The target is cold shock-like protein CspD.

Target sequence: MDIGIVKWFNNVKGFGFITSDVCEGDIFAHFSEIQAEGYRSLKVGQKVQFELVQGERGASASNITPISEKTL

Starting nanobody, numbered sequentially along its chain: QVQLVETGGGLVQPGGSLRLSCTASGFTEPPDYMRWVRQAPGKGLEWLSGIYVEPGNPTYADSVKGRFTISRDNAKNTLYLQMNSLQPDDTAVYFCAADEFPYGGSSGSGGFKDYWGQGTQVTVSS

This is the structural model for those sequences.
Amino acid sequence: MDIGIVKWFNNVKGFGFITSDVCEGDIFAHFSEIQAEGYRSLKVGQKVQFELVQGERGASASNITPISEKTL
Amino acid sequence: QVQLVETGGGLVQPGGSLRLSCTASGFTEPPDYMRWVRQAPGKGLEWLSGIYVEPGNPTYADSVKGRFTISRDNAKNTLYLQMNSLQPDDTAVYFCAADEFPYGGSSGSGGFKDYWGQGTQVTVSS
Repeated sequence: MDIGIVKWFNNVKGFGFITSDVCEGDIFAHFSEIQAEGYRSLKVGQKVQFELVQGERGASASNITPISEKTL
Repeated sequence: QVQLVETGGGLVQPGGSLRLSCTASGFTEPPDYMRWVRQAPGKGLEWLSGIYVEPGNPTYADSVKGRFTISRDNAKNTLYLQMNSLQPDDTAVYFCAADEFPYGGSSGSGGFKDYWGQGTQVTVSS
């Protein structure tokens, strides 16, 4: 499991990107991979825990778990 | 009706360059993601590079990073791949593909919809 920062996320379209030291490029994040309860939004700059997957569309994140520095 | 058409393939000497183009038609809005994938003789598909509609973030496989550059012109619905420093093992059929991501379908999230071109042959040989 790796730690990343949300670069941006479009909550209407349900996708965005994460940056992390484990990958030089942006990492694709789809809402279906967010493990938090339901479909909570991601915010620019939010920390997340995730699993890096290299697949048929390049680097993507699975098992995305938001990490709140203010509440957790 | 969606179509993707690749052009720009051909024969090139080692160390040479080629620029591939992929013209997309039939989309009502620019696709969420476009990518280049190649298939060398007797091998499986290899993802090379992709670029997103917003903000147009390019990504690359390690095997082509620094040599290939992806770009897209949303106004012309055209995807490009600039290939430099080509080597014989870059010989392959190069495919353009486009993806439409599922919206937040909590009730069963259809899969990604993808669209593929017919491919263009790139041969790197002396």

All structures and binding outcomes here are computed predictions, not measurements.

Q: What is the expected binding outcome of F112W relative to the starting design?

A: Binding is likely impaired, so the start remains the working design. The edit enlarges an aromatic side chain in the binder's CDR3 loop. Neither version can be placed reliably on the target, so contacts cannot explain the loss.

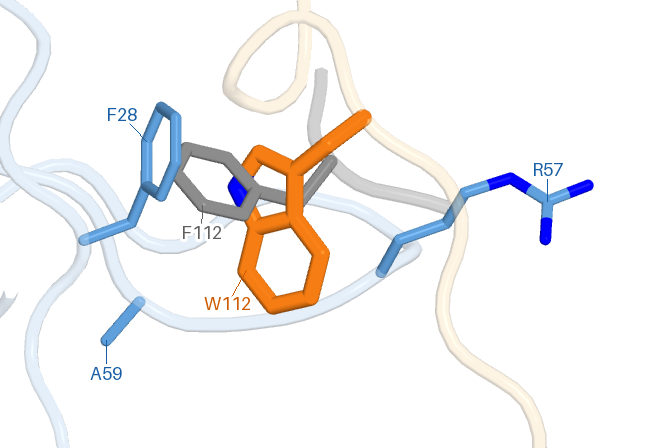
F112W near target Phe28, Arg57 and Ala59, with the old binder laid onto the new pose; in close-ups the old side chain is gray, the new one orange and target residues blue. Dashes in these pictures mark polar contacts in a single prediction; the discussion ignores those that don't recur across predictions.

Q: If G104I were the only difference from the working design, would binding remain the same?

A: Yes, predicted binding is about the same, and the edit is dropped. The variant does settle into a pose, with Ile104 in CDR3 against target Gly14 and Phe31, but this nonpolar contact brings no clear advantage.

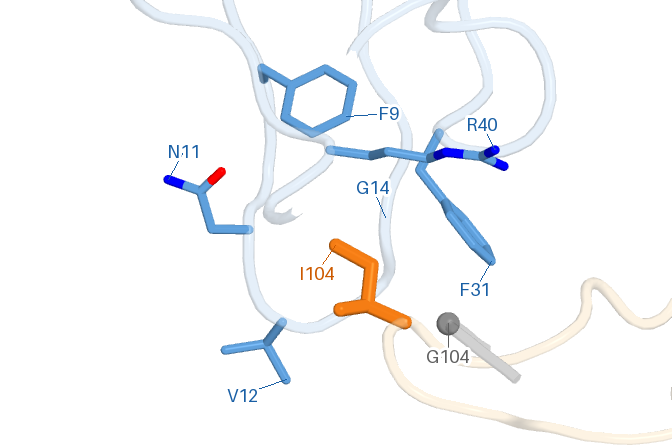
G104I with target residues including Val12, Gly14 and Phe31.

Q: Does the variant with P55F and Y103R lose or gain affinity?

A: It gains predicted affinity and becomes the working design. Phe55 in CDR2 rests against target Trp8, Asn10 and Phe15, a largely aromatic patch that should suit a phenyl ring. Arg103 in CDR3 lies against target Lys13, although both are positive. Phe55 looks the more natural contributor, but neither edit is tested alone.

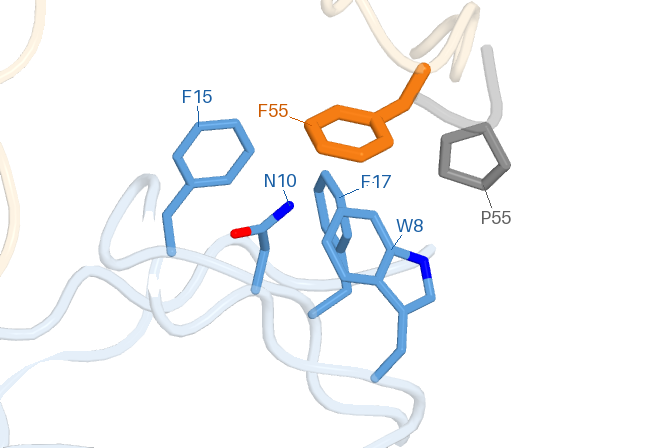
P55F with target Trp8, Asn10, Phe15 and Phe17.

Q: Does D99Y tend to improve or spoil binding?

A: It is predicted to spoil it badly, so Asp99 stays. This CDR3 residue forms a salt bridge with target Arg57. Tyrosine removes the negative charge and adds bulk, either of which could explain why the variant has no reliable pose.

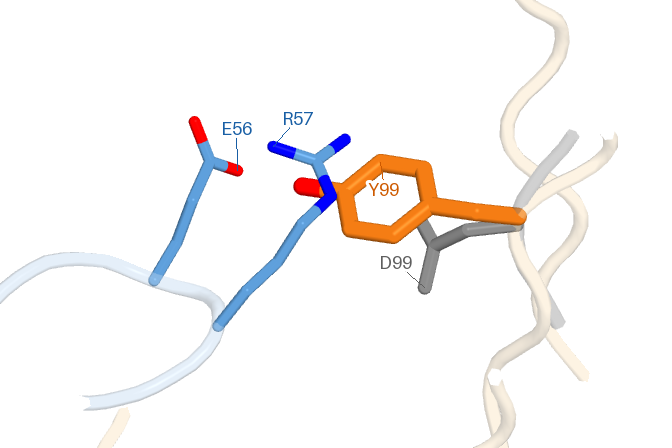
D99Y laid onto the earlier design's pose, with target Glu56 and Arg57.

Q: How is N57M expected to bind relative to the working design?

A: Binding is likely comparable, and Asn57 stays. In CDR2, Asn57 only grazes target Phe17 and Asp26. Methionine sits more fully against that phenylalanine, and binder Gly104 gains a backbone-to-backbone hydrogen bond with target Val12, yet the added contacts yield no net benefit.

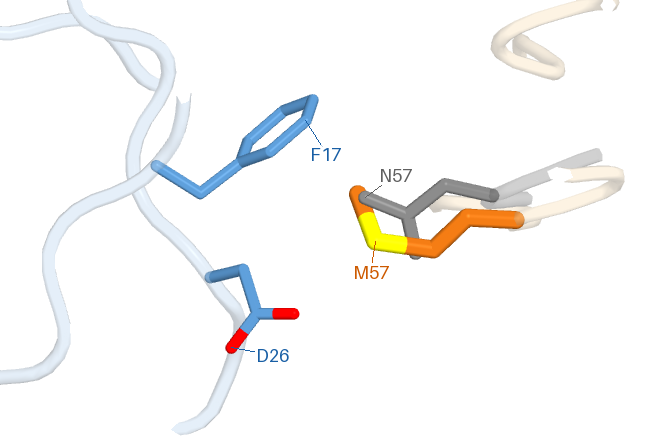
N57M with target Phe17 and Asp26.

Q: If G105M were the only change, would binding remain the same?

A: No, it is predicted to fall sharply, and the edit is discarded. Gly105 in CDR3 just brushes target Phe31, while the methionine variant cannot be placed with confidence. The loop as it stands may not accommodate this side chain, but so light a contact explains little.

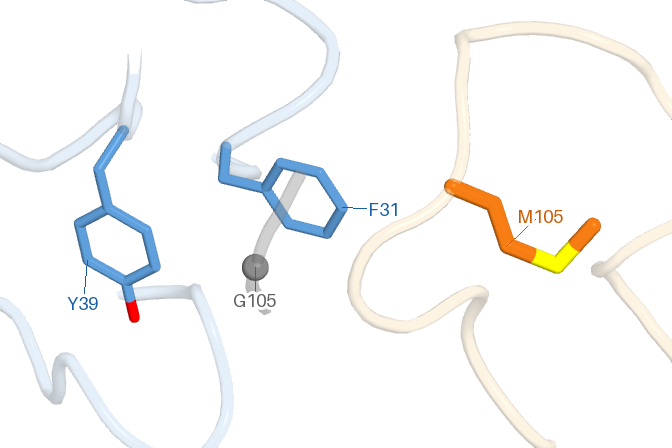
G105M laid onto the earlier design's pose, with target Phe31 and Tyr39.

Q: Is affinity lost or gained with Y33R and D99E together?

A: Much of the predicted affinity is lost, and neither edit is kept. Tyr33 in CDR1 leans on target Arg57 and hydrogen bonds to its backbone, while binder Asp99 pairs with its charge. The variant has no dependable pose. The new arginine may repel target Arg57, or the longer glutamate may misplace the salt bridge; the trial cannot separate these effects.

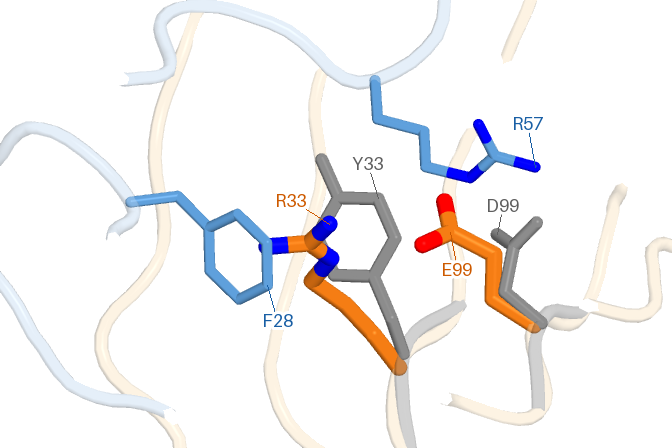
Y33R and D99E laid onto the earlier design's pose, with target Phe28 and Arg57.

Q: Do Y52G and G105N together tend to improve or spoil binding?

A: They severely spoil modelled binding and are both dropped. Tyr52 in CDR2 nestles among target Phe15, Phe17 and Phe28, whereas binder Gly105 hardly reaches target Phe31. The variant's position is uncertain. Stripping a ring from that aromatic cluster is a plausible cause, though G105N may also hurt, as G105M does.

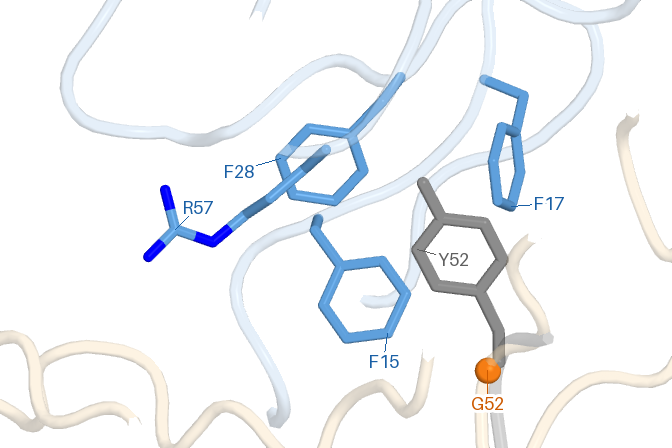
Y52G laid onto the earlier design's pose, with target Phe15, Phe17, Phe28 and Arg57.

Q: What binding outcome is expected from Y33L with R103F?

A: Binding is likely impaired, and the working design stands. Leucine lacks the hydroxyl that binder Tyr33 offers the backbone of target Arg57. Phenylalanine at binder position 103 removes a positive charge near target Lys13, but any relief is not enough. With paired edits and no trustworthy pose, the cause stays open.

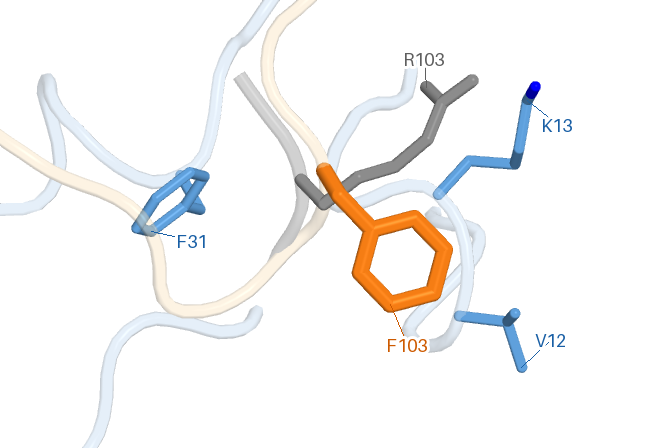
R103F with target Val12, Lys13 and Phe31.

Q: With G104P as the only difference, would binding remain the same?

A: No, it is predicted to increase, and Pro104 joins the working design. Where glycine only skims target Phe31, proline fits against target Lys13, Gly14 and Phe31. Isoleucine makes similar contacts without a gain in the starting design, so proline's stiffening of the loop may be what matters.

Contacts also shift elsewhere. Binder Tyr33 moves its hydrogen bond from the backbone of target Arg57 to that of Glu56, which it now also lies against. Binder Arg35 trades a hydrogen bond to that glutamate's backbone for a salt bridge with its side chain, and binder Asp32 loses its salt bridge with target Lys13.

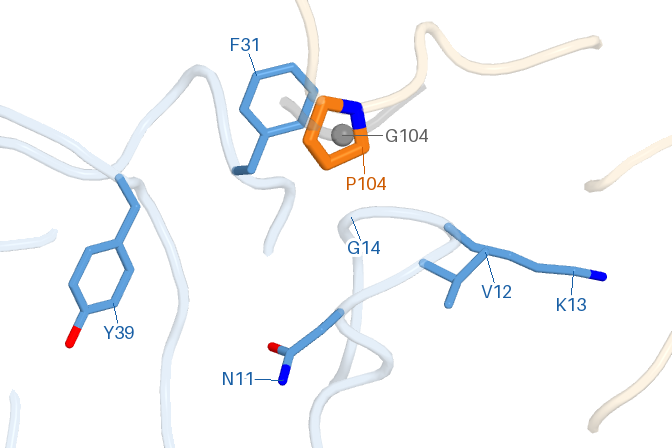
G104P with target residues including Lys13, Gly14, Phe31 and Tyr39.

Q: Does the variant with P58K and G105R lose or gain affinity?

A: It gains computed affinity, and both edits are carried forward. Position 58 in CDR2 has no lasting contact with the target as either proline or lysine. Binder Arg105 reaches target Tyr39, where glycine makes no consistent contact, and arginine's flat, charged tip generally suits aromatic rings. The contrast with G105M may reflect that chemistry or the newly adjacent Pro104, though an indirect benefit from P58K is also possible.

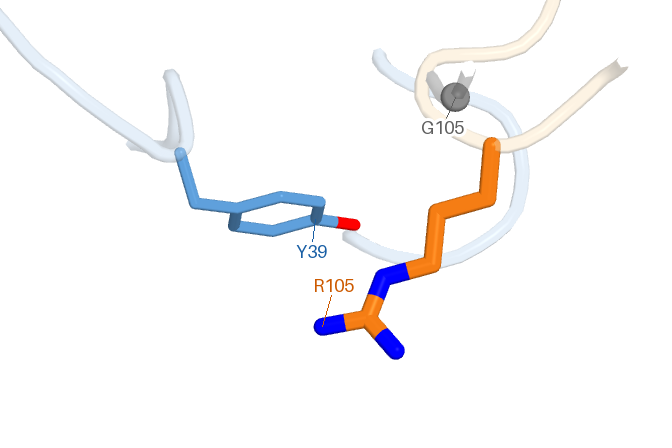
G105R with target Tyr39.

Q: Does Y33F tend to improve or spoil binding?

A: It is predicted to spoil it greatly, so Tyr33 stays. Phenylalanine still touches target Arg57, but loses both the packing against target Glu56 and the hydrogen bond to its backbone. Since only a hydroxyl is removed, that group appears to be an important anchor.

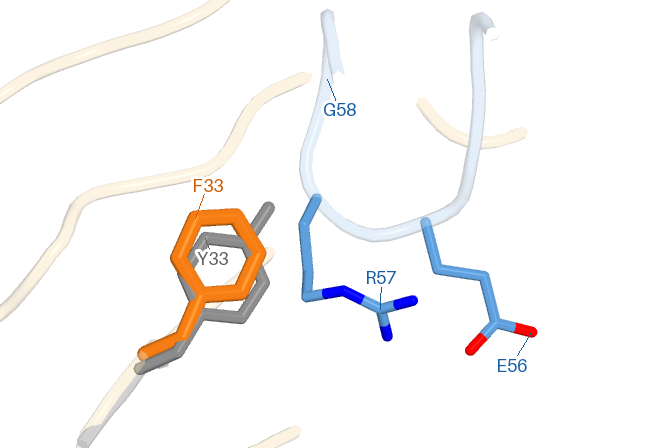
Y33F with target Glu56, Arg57 and Gly58.

Q: What is the expected outcome of F101L relative to the working design?

A: Binding is likely impaired, and the edit is set aside. Phe101 in CDR3 contacts target Phe15, Phe28 and Arg57. Leucine keeps both aromatic partners but exchanges target Arg57 for His30, and binder Pro104 loses touch with target Lys13. Leucine's shape may seat the loop less well.

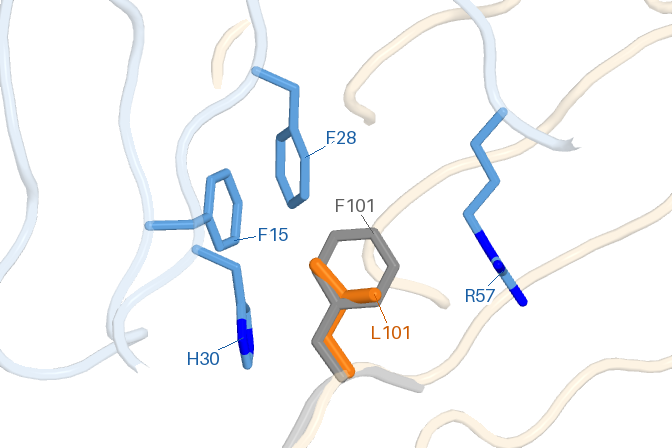
F101L with target Phe15, Phe28, His30 and Arg57.

Q: If Y33D were the sole edit, would binding remain the same?

A: No, modelled binding drops steeply, and Tyr33 is retained. Its ring lies along target Glu56 and Arg57 and holds the hydroxyl at the target's backbone. Aspartate is probably too short for that role and may be repelled by target Glu56, though the variant gives no firm pose to confirm this.

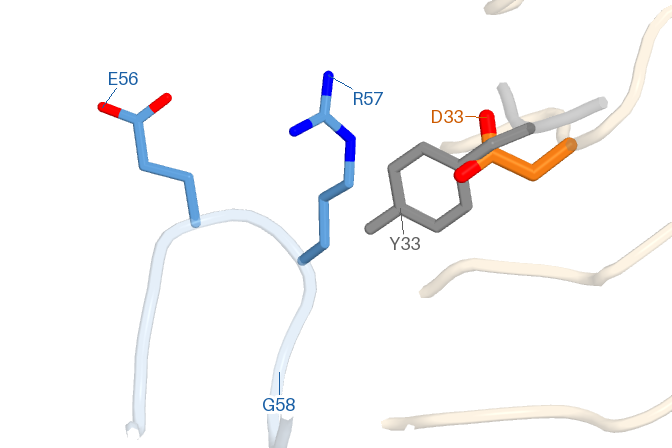
Y33D with target Glu56, Arg57 and Gly58.

Q: Is affinity lost or gained when F101M is combined with R105D?

A: Predicted affinity is lost, and neither edit is kept. Like leucine, binder Met101 touches target Phe15, Phe28 and His30 but not Arg57. Binder Asp105 gives up the contact with target Tyr39, and binder Arg35 comes near the like charge of target Arg57. Either edit could account for the decline.

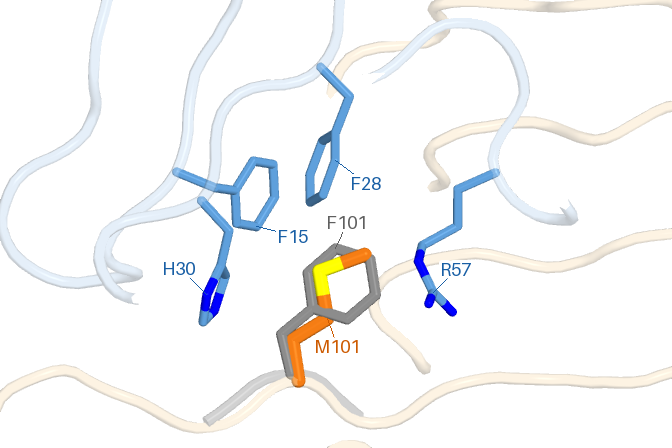
F101M with target Phe15, Phe28, His30 and Arg57.

Q: Do Y52Q and F112W together tend to improve or spoil binding?

A: They are expected to spoil it severely, and both are dropped. Binder Gln52 touches target Trp8, Phe15 and Phe17, but lacks tyrosine's contact with target Phe28 and its hydrogen bond to the Arg57 backbone. Binder Trp112 keeps target His30 and Arg57 and adds Phe28.

Meanwhile, binder Tyr33 and Arg35 stop packing against target Glu56. Tyr33 moves its hydrogen bond back to target Arg57, and Arg35 nears that positive residue while bonding to the target's Glu56 backbone. Neither edit can take sole blame, and F112W alone also fares worse in the starting design.

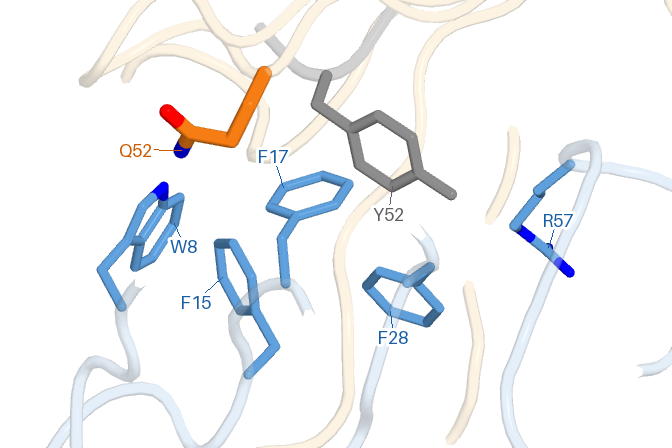
Y52Q with target Trp8, Phe15, Phe17, Phe28 and Arg57.

Q: How is F101I expected to bind relative to the working design?

A: Binding is likely comparable, and Phe101 stays. Isoleucine holds target Phe15 and Phe28 and lets go of Arg57, so that last contact seems dispensable here. Unlike leucine and methionine, it does not pick up target His30, hinting that side-chain shape matters. Binder Tyr33 and Arg35 rearrange just as in the previous trial, so that shift alone is unlikely to explain the large loss there.

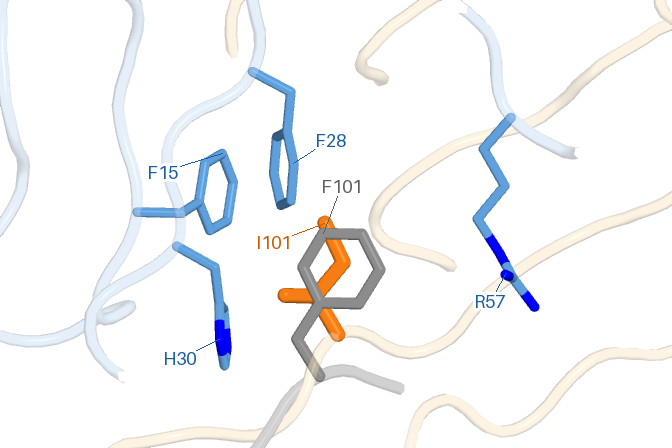
F101I with target Phe15, Phe28, His30 and Arg57.

Q: Which design is best overall?

A: It is the working design carrying P55F, P58K, Y103R, G104P and G105R. It is predicted to bind far better than the start, with moderate confidence in its modelled interface.

Final sequence: QVQLVETGGGLVQPGGSLRLSCTASGFTEPPDYMRWVRQAPGKGLEWLSGIYVEFGNKTYADSVKGRFTISRDNAKNTLYLQMNSLQPDDTAVYFCAADEFPRPRSSGSGGFKDYWGQGTQVTVSS

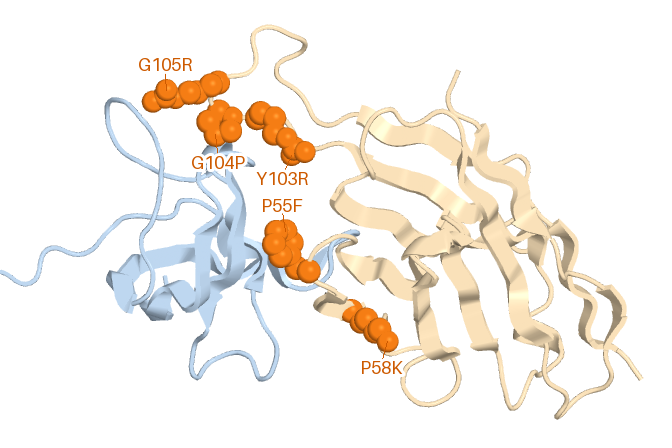
The whole final complex, with the target pale blue, the binder pale orange and side chains that differ from the start as orange spheres.

Q: What does this target want from a binder?

A: The predictions favor covering the target's aromatic face, made of Trp8, Phe15, Phe17 and Phe28, with large, mostly nonpolar side chains. The binder supplies Tyr52, Phe55 and Phe101, with isoleucine a comparable option at 101. Beside this face, the target's Glu56 and Arg57 loop calls for precise polar partners: binder Tyr33 with its hydroxyl, and Arg35 opposite the glutamate, though Arg35 is never varied. Binder Asp99 is much preferred to tyrosine, even though its early salt bridge is not among the final contacts.

In CDR3, the predictions favor proline at 104, against target Lys13, Gly14 and Phe31. Binder Arg105 on target Tyr39 also looks useful, but like Phe55 it is supported only by paired edits.

They disfavor replacing binder Tyr33, even with phenylalanine, and putting leucine at 101 or tryptophan at 112. Methionine at 105 fares badly when it follows Gly104, as do both paired variants that remove Tyr52. Extra contact alone does not ensure better predicted binding; shape and polar groups appear to need a match on the target as well.